The target is a response regulatory domain-containing protein from Rhizobiaceae.

Target sequence: MTYKILIVEDQLLIALHIEDAVMALGHDVVGIAANSQDAMKYAQDCEIALVDVQLQDGITGPTIGAALAQSGATVLFMTANPDLLGEGVPGTLGVISKPIFDLELVGAIQFAADLRSGGDALAPERFKRFEN

Starting binder sequence: QRDRRRERRERFRALIRRVLRANKGGSPEQQRRLFELYKAYRERLRNGEDDEASAEEFVAAVRAFIRAQ

A model of the two together, with the target as the first chain:
Amino acid sequence: MTYKILIVEDQLLIALHIEDAVMALGHDVVGIAANSQDAMKYAQDCEIALVDVQLQDGITGPTIGAALAQSGATVLFMTANPDLLGEGVPGTLGVISKPIFDLELVGAIQFAADLRSGGDALAPERFKRFEN
Amino acid sequence: QRDRRRERRERFRALIRRVLRANKGGSPEQQRRLFELYKAYRERLRNGEDDEASAEEFVAAVRAFIRAQ
Repeated sequence: MTYKILIVEDQLLIALHIEDAVMALGHDVVGIAANSQDAMKYAQDCEIALVDVQLQDGITGPTIGAALAQSGATVLFMTANPDLLGEGVPGTLGVISKPIFDLELVGAIQFAADLRSGGDALAPERFKRFEN
Repeated sequence: QRDRRRERRERFRALIRRVLRANKGGSPEQQRRLFELYKAYRERLRNGEDDEASAEEFVAAVRAFIRAQ
């Protein structure tokens, strides 16, 4: 399956790196957003969202992720400070802490895609799945 | 024609990476301007506007950004 993936990240080199992994897996990058306003433009077109917690407009990633999940997206977080998410964000899949190695990034995207397809892919070891 | 479009996209991404690595000590404003430029480029690609003229416009904008450093 080819999924429409939104990247919510305000550091362009990191966003380009994530974009490379998404495209290498055969998925479609629908956009790259650096803040809440940009991210919400894709809410109706996004199937999977890769969301940083801290962005240009503050610690807005959790709110963005929750809103995208309510619109039907599979949301995972990538952050240097997973403690900012506490016990998790309702409706979202989970979090992996930065720095993220290439294998972990690919594995996290594959896990999210497989969950949407009904597959059994294992999450990367450093991925913390939220309870829901 | 598809190969030429793909080569243009790959070259532009390589140019952006080169500028970002060279300008890693630049101001937050300069880094934000590059991010906005790349977002605009991405949106044009999604709208099917990936012809040679569009690519030249973005390359010129990046080169103007470099000279302003």

Nothing here is measured in a laboratory: structures and outcomes alike are computational predictions.

## Trial 1: Position 35

Problem: Would valine in place of Phe35, on the binder's second helix, make the binder better?

Solution: Probably not; its predicted binding is worse. Phenylalanine lies against the target's Glu9, Asp10, Gln11, Leu12, Ile32 and Ala34, while valine reaches only Asp10 and Leu12. It is likely too small to cover this patch. The starting design remains the current lead.

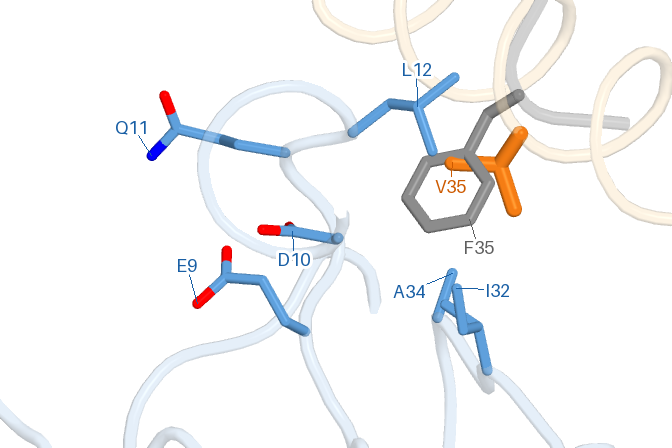
Valine in place of Phe35 near target Leu12, Ile32 and Ala34, with the old side chain gray, the new one orange and target residues blue. These views use one predicted model apiece and draw its polar contacts as dashes; the description keeps to bonds found in a majority of the models.

## Trial 2: Position 43

Problem: If the binder carried glutamine in place of Glu43, on its second helix, would binding get stronger?

Solution: No, predicted binding stays about the same, and the swap is dropped. Glutamate only grazes target Tyr42, and glutamine finds no lasting partner. The binder's Arg42 and Arg46 gain contacts, without evident benefit.

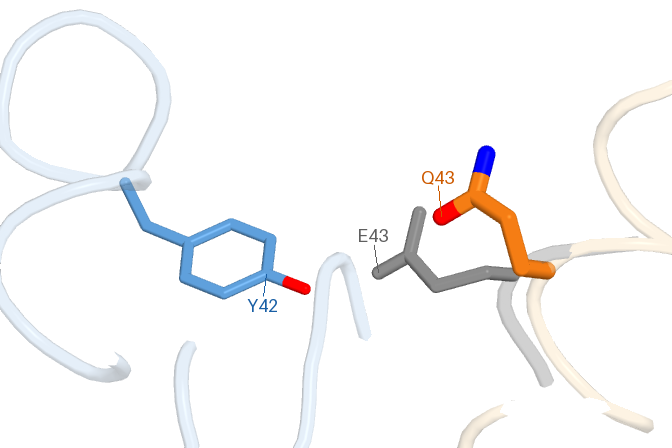
Glutamine in place of Glu43, with target Tyr42.

## Trial 3: Positions 38 and 42

Problem: I'm curious: do glutamate in place of Tyr38 and lysine in place of Arg42, both on the binder's second helix, leave the target bound more firmly?

Solution: No, far less firmly in the prediction, which yields no reliable placement for the binder. In the current lead, which stands, Tyr38 rests on the target's Leu12, Leu16 and Ile32 and hydrogen-bonds to its Glu19, while Arg42 forms a salt bridge with that same Glu19. A new glutamate might repel it, but the swaps' effects cannot be separated.

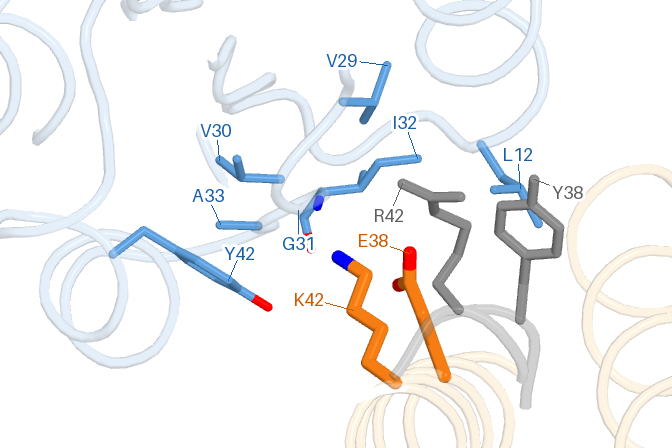
Glutamate in place of Tyr38 and lysine in place of Arg42, overlaid on the earlier pose near target Leu12, Val29 and Ile32.

## Trial 4: Positions 31, 45 and 47

Problem: Does the binder hold on more tightly with asparagine in place of Gln31, tyrosine in place of Leu45 and alanine in place of Asn47, all on its second helix?

Solution: Seemingly yes; predicted binding improves, making this the current lead. None of the old residues has a lasting target contact. Asn31 now hydrogen-bonds to the backbone of target Asp10 and Leu12, Tyr45 leans on target Met23, and Ala47 stays clear. The binder's Arg9 also reaches Met23 and His27. These additions may help, though no single swap can be credited.

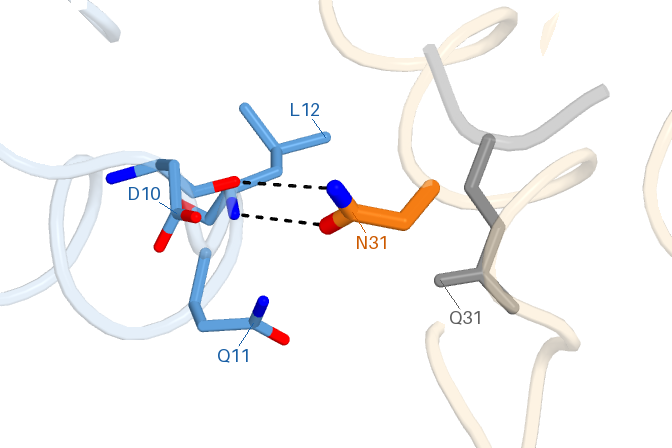
Asparagine in place of Gln31, with target Asp10, Gln11 and Leu12.

## Trial 5: Position 16

Problem: Would leucine in place of Ile16, on the binder's first helix, make the binder better?

Solution: Probably not; the prediction is far worse, so isoleucine stays. Leucine keeps the contacts with target Leu16 and Glu19 and adds Asp20. Farther off, however, binder Asn31 loses its backbone hydrogen bonds and Phe35 leaves target Asp10. In this setting, the different branching may shift how the binder sits.

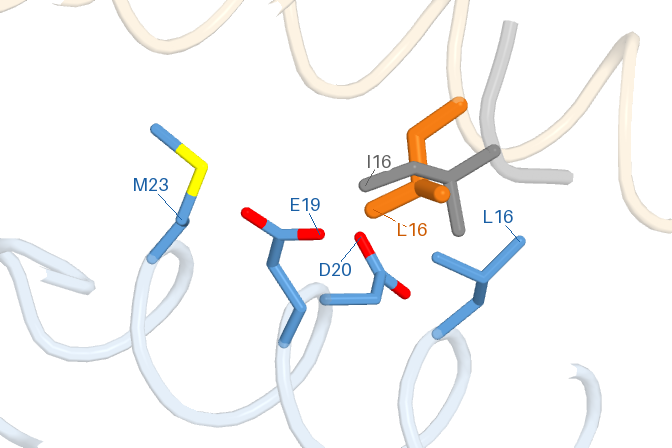
Leucine in place of Ile16, with target Leu16, Glu19, Asp20 and Met23.

## Trial 6: Positions 17, 38 and 46

Problem: If the binder carried lysine in place of Arg17 on its first helix, with arginine in place of Tyr38 and leucine in place of Arg46 on its second, would binding get stronger?

Solution: No, it is predicted to weaken sharply, and none is kept. Lys17 loses the salt bridge to target Asp20. Leu46 still touches target Val30 but cannot replace arginine's hydrogen bond to the Val29 backbone. Arg38 pairs with target Glu19 while giving up Leu12 and Ile32. This trial alone cannot assign blame.

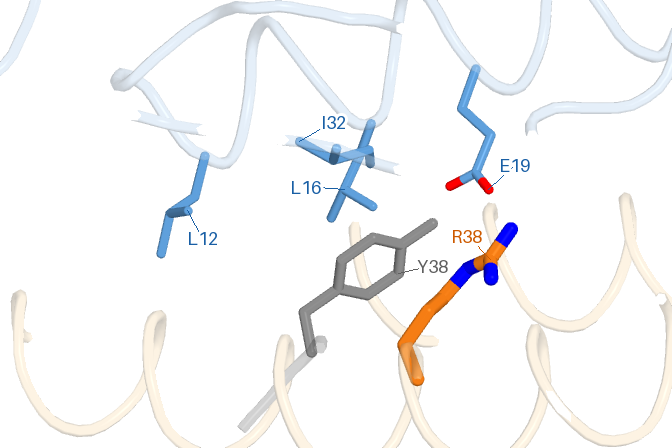
Arginine in place of Tyr38, with target Leu12, Leu16, Glu19 and Ile32.

## Trial 7: Positions 13, 16 and 46

Problem: Is the target bound more firmly when the binder has tryptophan in place of Arg13, lysine in place of Ile16 and lysine in place of Arg46?

Solution: No, far less firmly by prediction, so the current lead stands. On the first helix, Trp13 touches target Asp20 without arginine's salt bridge, and Arg9 loses Met23 and His27. Lys16 pairs with target Glu19 and Asp20, and Lys46 bonds to the backbone of Val30 instead of Val29. New salt bridges evidently do not guarantee a gain.

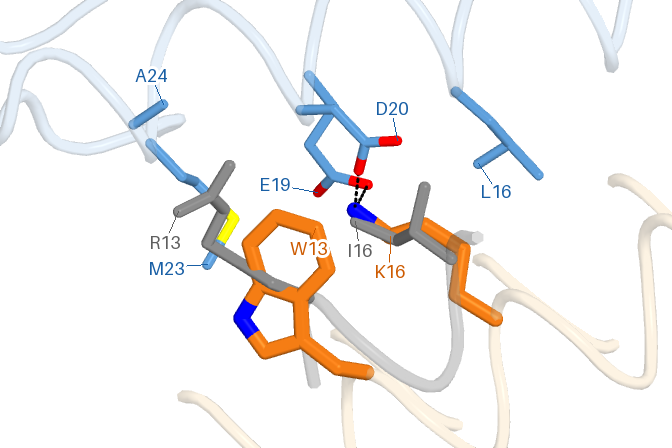
Lysine in place of Ile16 and tryptophan in place of Arg13, near target Leu16, Glu19 and Asp20.

## Trial 8: Positions 35, 42 and 46

Problem: Does the binder grip more tightly with tyrosine in place of Phe35, isoleucine in place of Arg42 and isoleucine in place of Arg46?

Solution: Seemingly not; its predicted grip loosens greatly, with no dependable binding arrangement, and the swaps are discarded. Isoleucine side chains cannot reproduce Arg42's salt bridge to target Glu19 or either arginine's hydrogen bond to the Val29 backbone. Tyrosine's hydroxyl might also crowd the patch under Phe35, but it is not tested alone.

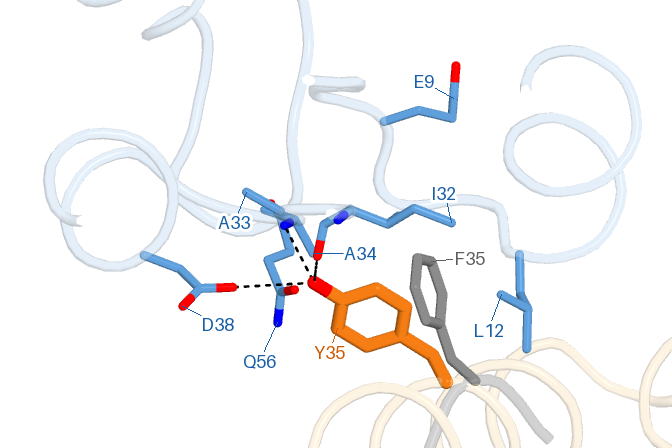
Tyrosine in place of Phe35, near target Leu12, Ile32 and Ala34.

## Trial 9: Positions 32 and 35

Problem: Would glutamate in place of Arg32 and glutamine in place of Phe35, on the second helix, make the binder better?

Solution: Probably not; predicted binding is far worse, and both are dropped. Arg32 only brushes target Gln56, and glutamate makes no lasting contact. Gln35 retains just Leu12 from phenylalanine's broad patch on the target. As in trial 1, losing the ring is a plausible cause, though the charge reversal may contribute.

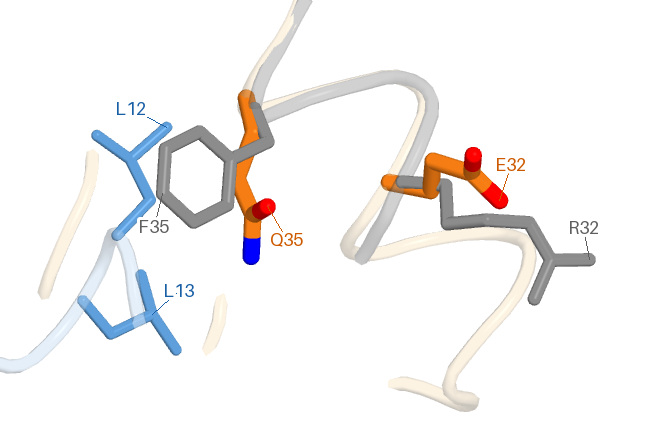
Glutamine in place of Phe35 and glutamate in place of Arg32, with the old binder overlaid on the new pose, near target Leu12 and Leu13.

## Trial 10: Position 38

Problem: If the binder carried only arginine in place of Tyr38, would binding get stronger?

Solution: Yes, it is predicted to strengthen, and this becomes the current lead. Tyrosine's hydrogen bond to target Glu19 becomes a salt bridge, and contact with Ile32 survives, although Leu12 and Leu16 are released. Binder Arg13 also reaches Glu19, while Arg9 loses Met23 and His27. Positive charge seems to suit this acidic spot, so trial 6's loss probably involves its other swaps.

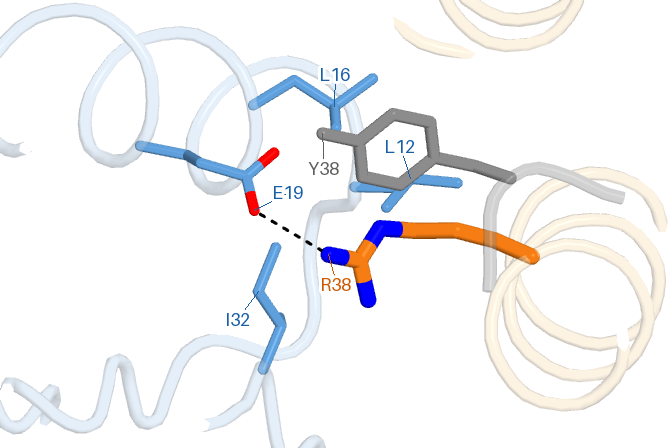
Arginine in place of Tyr38, with target Leu12, Leu16, Glu19 and Ile32.

## Trial 11: Positions 6 and 13

Problem: I'm curious whether leucine in place of Arg6 and lysine in place of Arg13, on the binder's first helix, leave the target bound more firmly.

Solution: Yes, more firmly in the prediction, and both join the current lead. Neither residue at position 6 steadily touches the target. Lys13 preserves the salt bridges to target Glu19 and Asp20, and lies against Leu16 where arginine bonded to its backbone. Binder Arg17 now reaches that leucine too. The closer packing may help, but neither swap is tested alone.

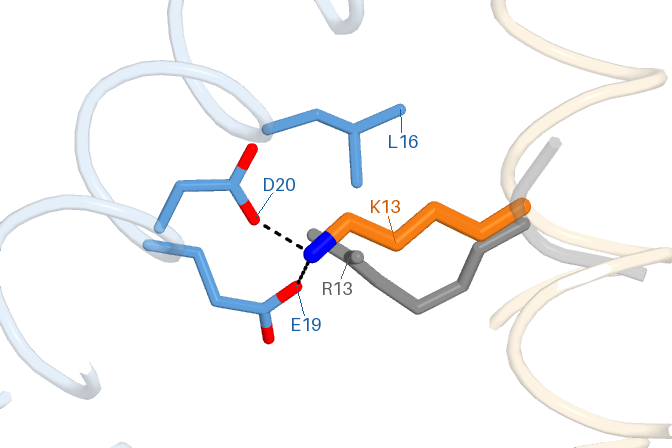
Lysine in place of Arg13, with target Leu16, Glu19 and Asp20.

## Trial 12: Positions 16 and 62

Problem: Does the binder hold on more tightly with leucine in place of Ile16 and, on its third helix, isoleucine in place of Val62?

Solution: Seemingly not; its predicted grip loosens greatly, and neither is kept. The new leucine touches target Leu16 as well as Leu12, but binder Lys13 loses its contact with target Leu16. Position 62 stays off the interface. These small changes do not explain so large a drop.

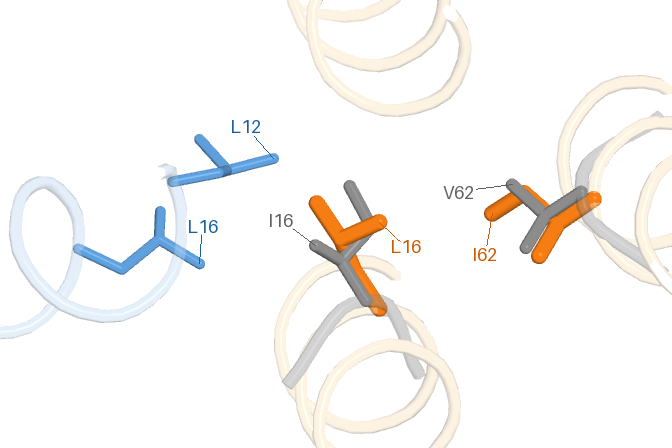
Leucine in place of Ile16 and isoleucine in place of Val62, with target Leu12 and Leu16.

## Trial 13: Positions 10 and 19

Problem: Would arginine in place of Glu10 and alanine in place of Val19, on the first helix, make the binder better?

Solution: Probably not; predicted binding is worse, so the current lead stays. Neither position steadily touches the target before or after, yet binder Arg17 loses hold of target Leu16. The effect may be indirect, perhaps through the binder's own packing.

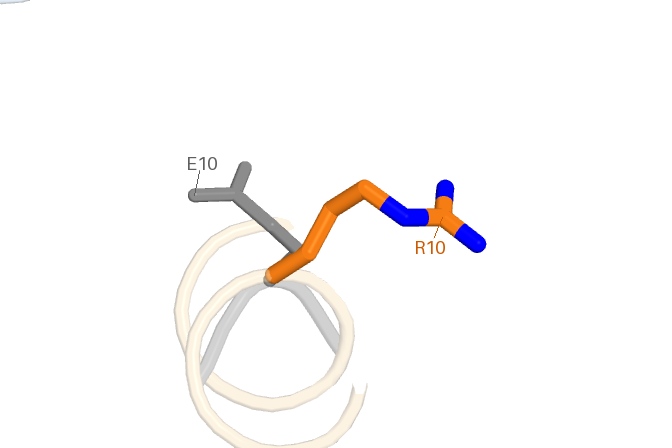
Arginine in place of Glu10, with no target residue near enough to draw.

## Trial 14: Position 9

Problem: If the binder carried tyrosine in place of Arg9, on its first helix, would binding get stronger?

Solution: No, it is expected to stay about the same, and the current lead is unchanged. Arginine only skims target Met23, whereas tyrosine rests on Met23 and Glu19 and hydrogen-bonds to the latter. Possibly offsetting this, binder Glu10 nears the like-charged target Asp20, and Arg42 loses its bond to the Val30 backbone.

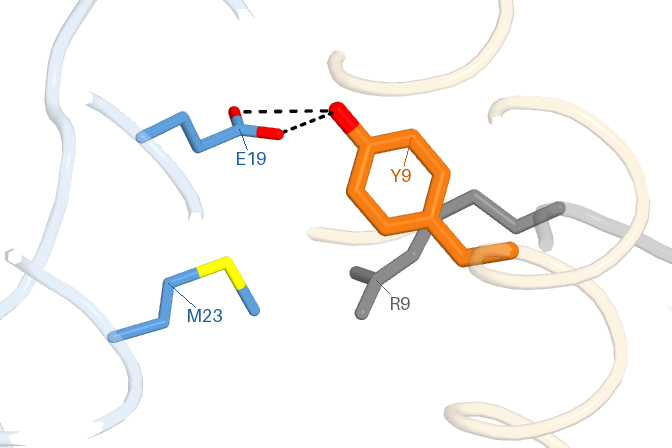
Tyrosine in place of Arg9, with target Glu19 and Met23.

## Trial 15: Positions 9 and 16

Problem: Is the target bound more firmly when the binder has both tyrosine in place of Arg9 and leucine in place of Ile16?

Solution: Yes, more firmly by prediction, and the pair enters the current lead. Tyr9 hydrogen-bonds to target Glu19, and position 16 moves from target Leu12 to Leu16. Binder Asn31 regains the Asp10 backbone, and Arg38 meets target Leu16. Tyrosine alone is neutral and the leucine-bearing variants in trials 5 and 12 fare poorly, so leucine's value appears to depend on its neighbors, probably Tyr9.

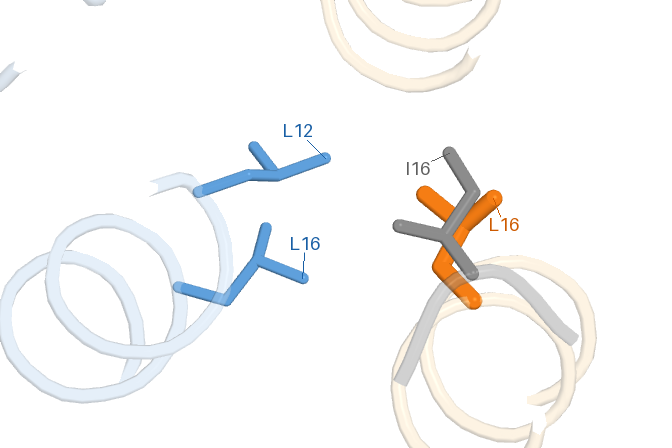
Leucine in place of Ile16, with target Leu12 and Leu16.

## Trial 16: Positions 6, 17 and 39

Problem: Does the binder grip more tightly with glutamine in place of Leu6, tyrosine in place of Arg17 and leucine in place of Lys39?

Solution: Seemingly not; its predicted grip is far looser, with no trustworthy placement, and the swaps are dropped. In the current lead, Leu6 hardly meets target Met23, but Arg17 pairs with target Asp20 and Lys39, on the second helix, with Asp38. Removing these salt bridges is a plausible cause, though the swaps are not separated.

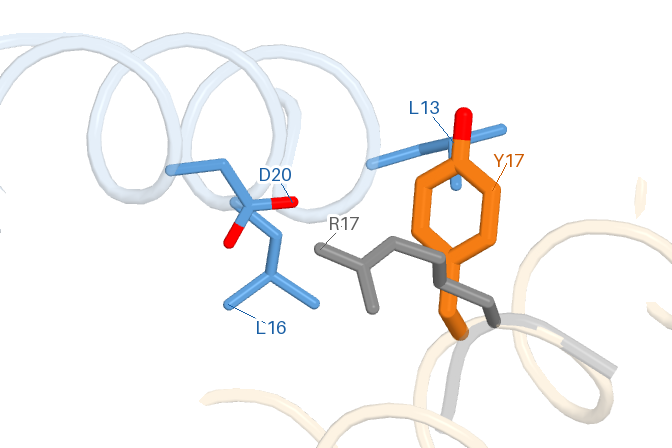
Tyrosine in place of Arg17, overlaid on the earlier pose near target Leu13, Leu16 and Asp20.

## Trial 17: Position 25

Problem: Would tryptophan in place of Gly25, in the loop after the first helix, make the binder better?

Solution: Probably not; predicted binding is worse, so glycine stays. Glycine just brushes target Leu13, while tryptophan settles on Leu13 and Ile14. However, binder Asn31 and Arg42 lose hydrogen bonds to the backbone of target Asp10 and Val29, respectively. The bulky ring may strain the loop or nudge the binder aside.

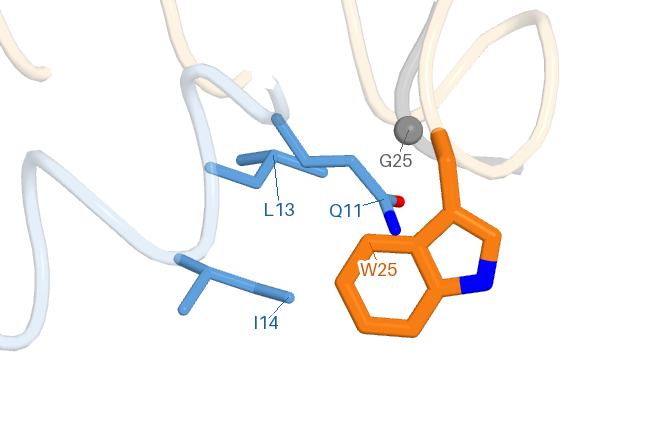
Tryptophan in place of Gly25, with target Gln11, Leu13 and Ile14.

## What the target wants

The best design comes from trial 15 and also carries the swaps of trials 4, 10 and 11. It is predicted to bind far better than the start, with a confidently modelled interface.

Final binder sequence: QRDRRLERYERFKALLRRVLRANKGGSPEQNRRLFELRKAYRERYRAGEDDEASAEEFVAAVRAFIRAQ

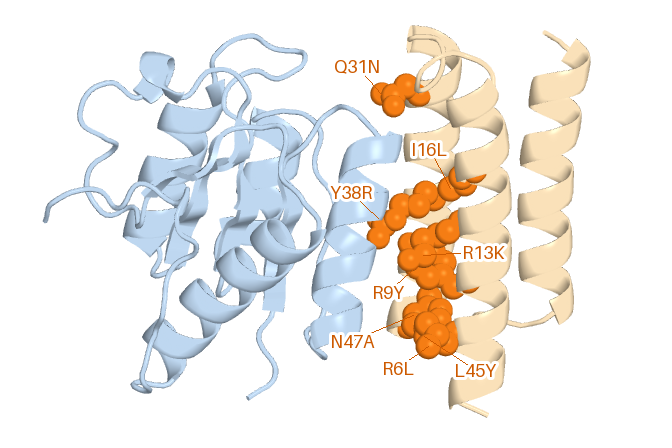
The final complex, with the target pale blue, the binder pale orange and side chains that differ from the start as orange spheres.

The predictions favor nonpolar cover for the target's Leu12, Leu13, Leu16 and Ile32, supplied largely by binder Phe35, Leu20 and, when accompanied by Tyr9, Leu16. Around this they favor positive side chains facing acidic ones: binder Lys13, Arg17 and Arg38 at target Glu19 and Asp20, Lys39 at Asp38, and Arg46 at Asp28. Hydrogen-bond donors complete the interface, with binder Tyr9 at target Glu19, Asn31 at the backbone of Asp10 and Leu12, and Arg42 and Arg46 at that of Val29.

The predictions disfavor shrinking binder Phe35 or putting tryptophan at position 25. Variants that make position 38 acidic or strip positive charge from positions 13, 17, 39, 42 or 46 also fare poorly, although those swaps always come with others.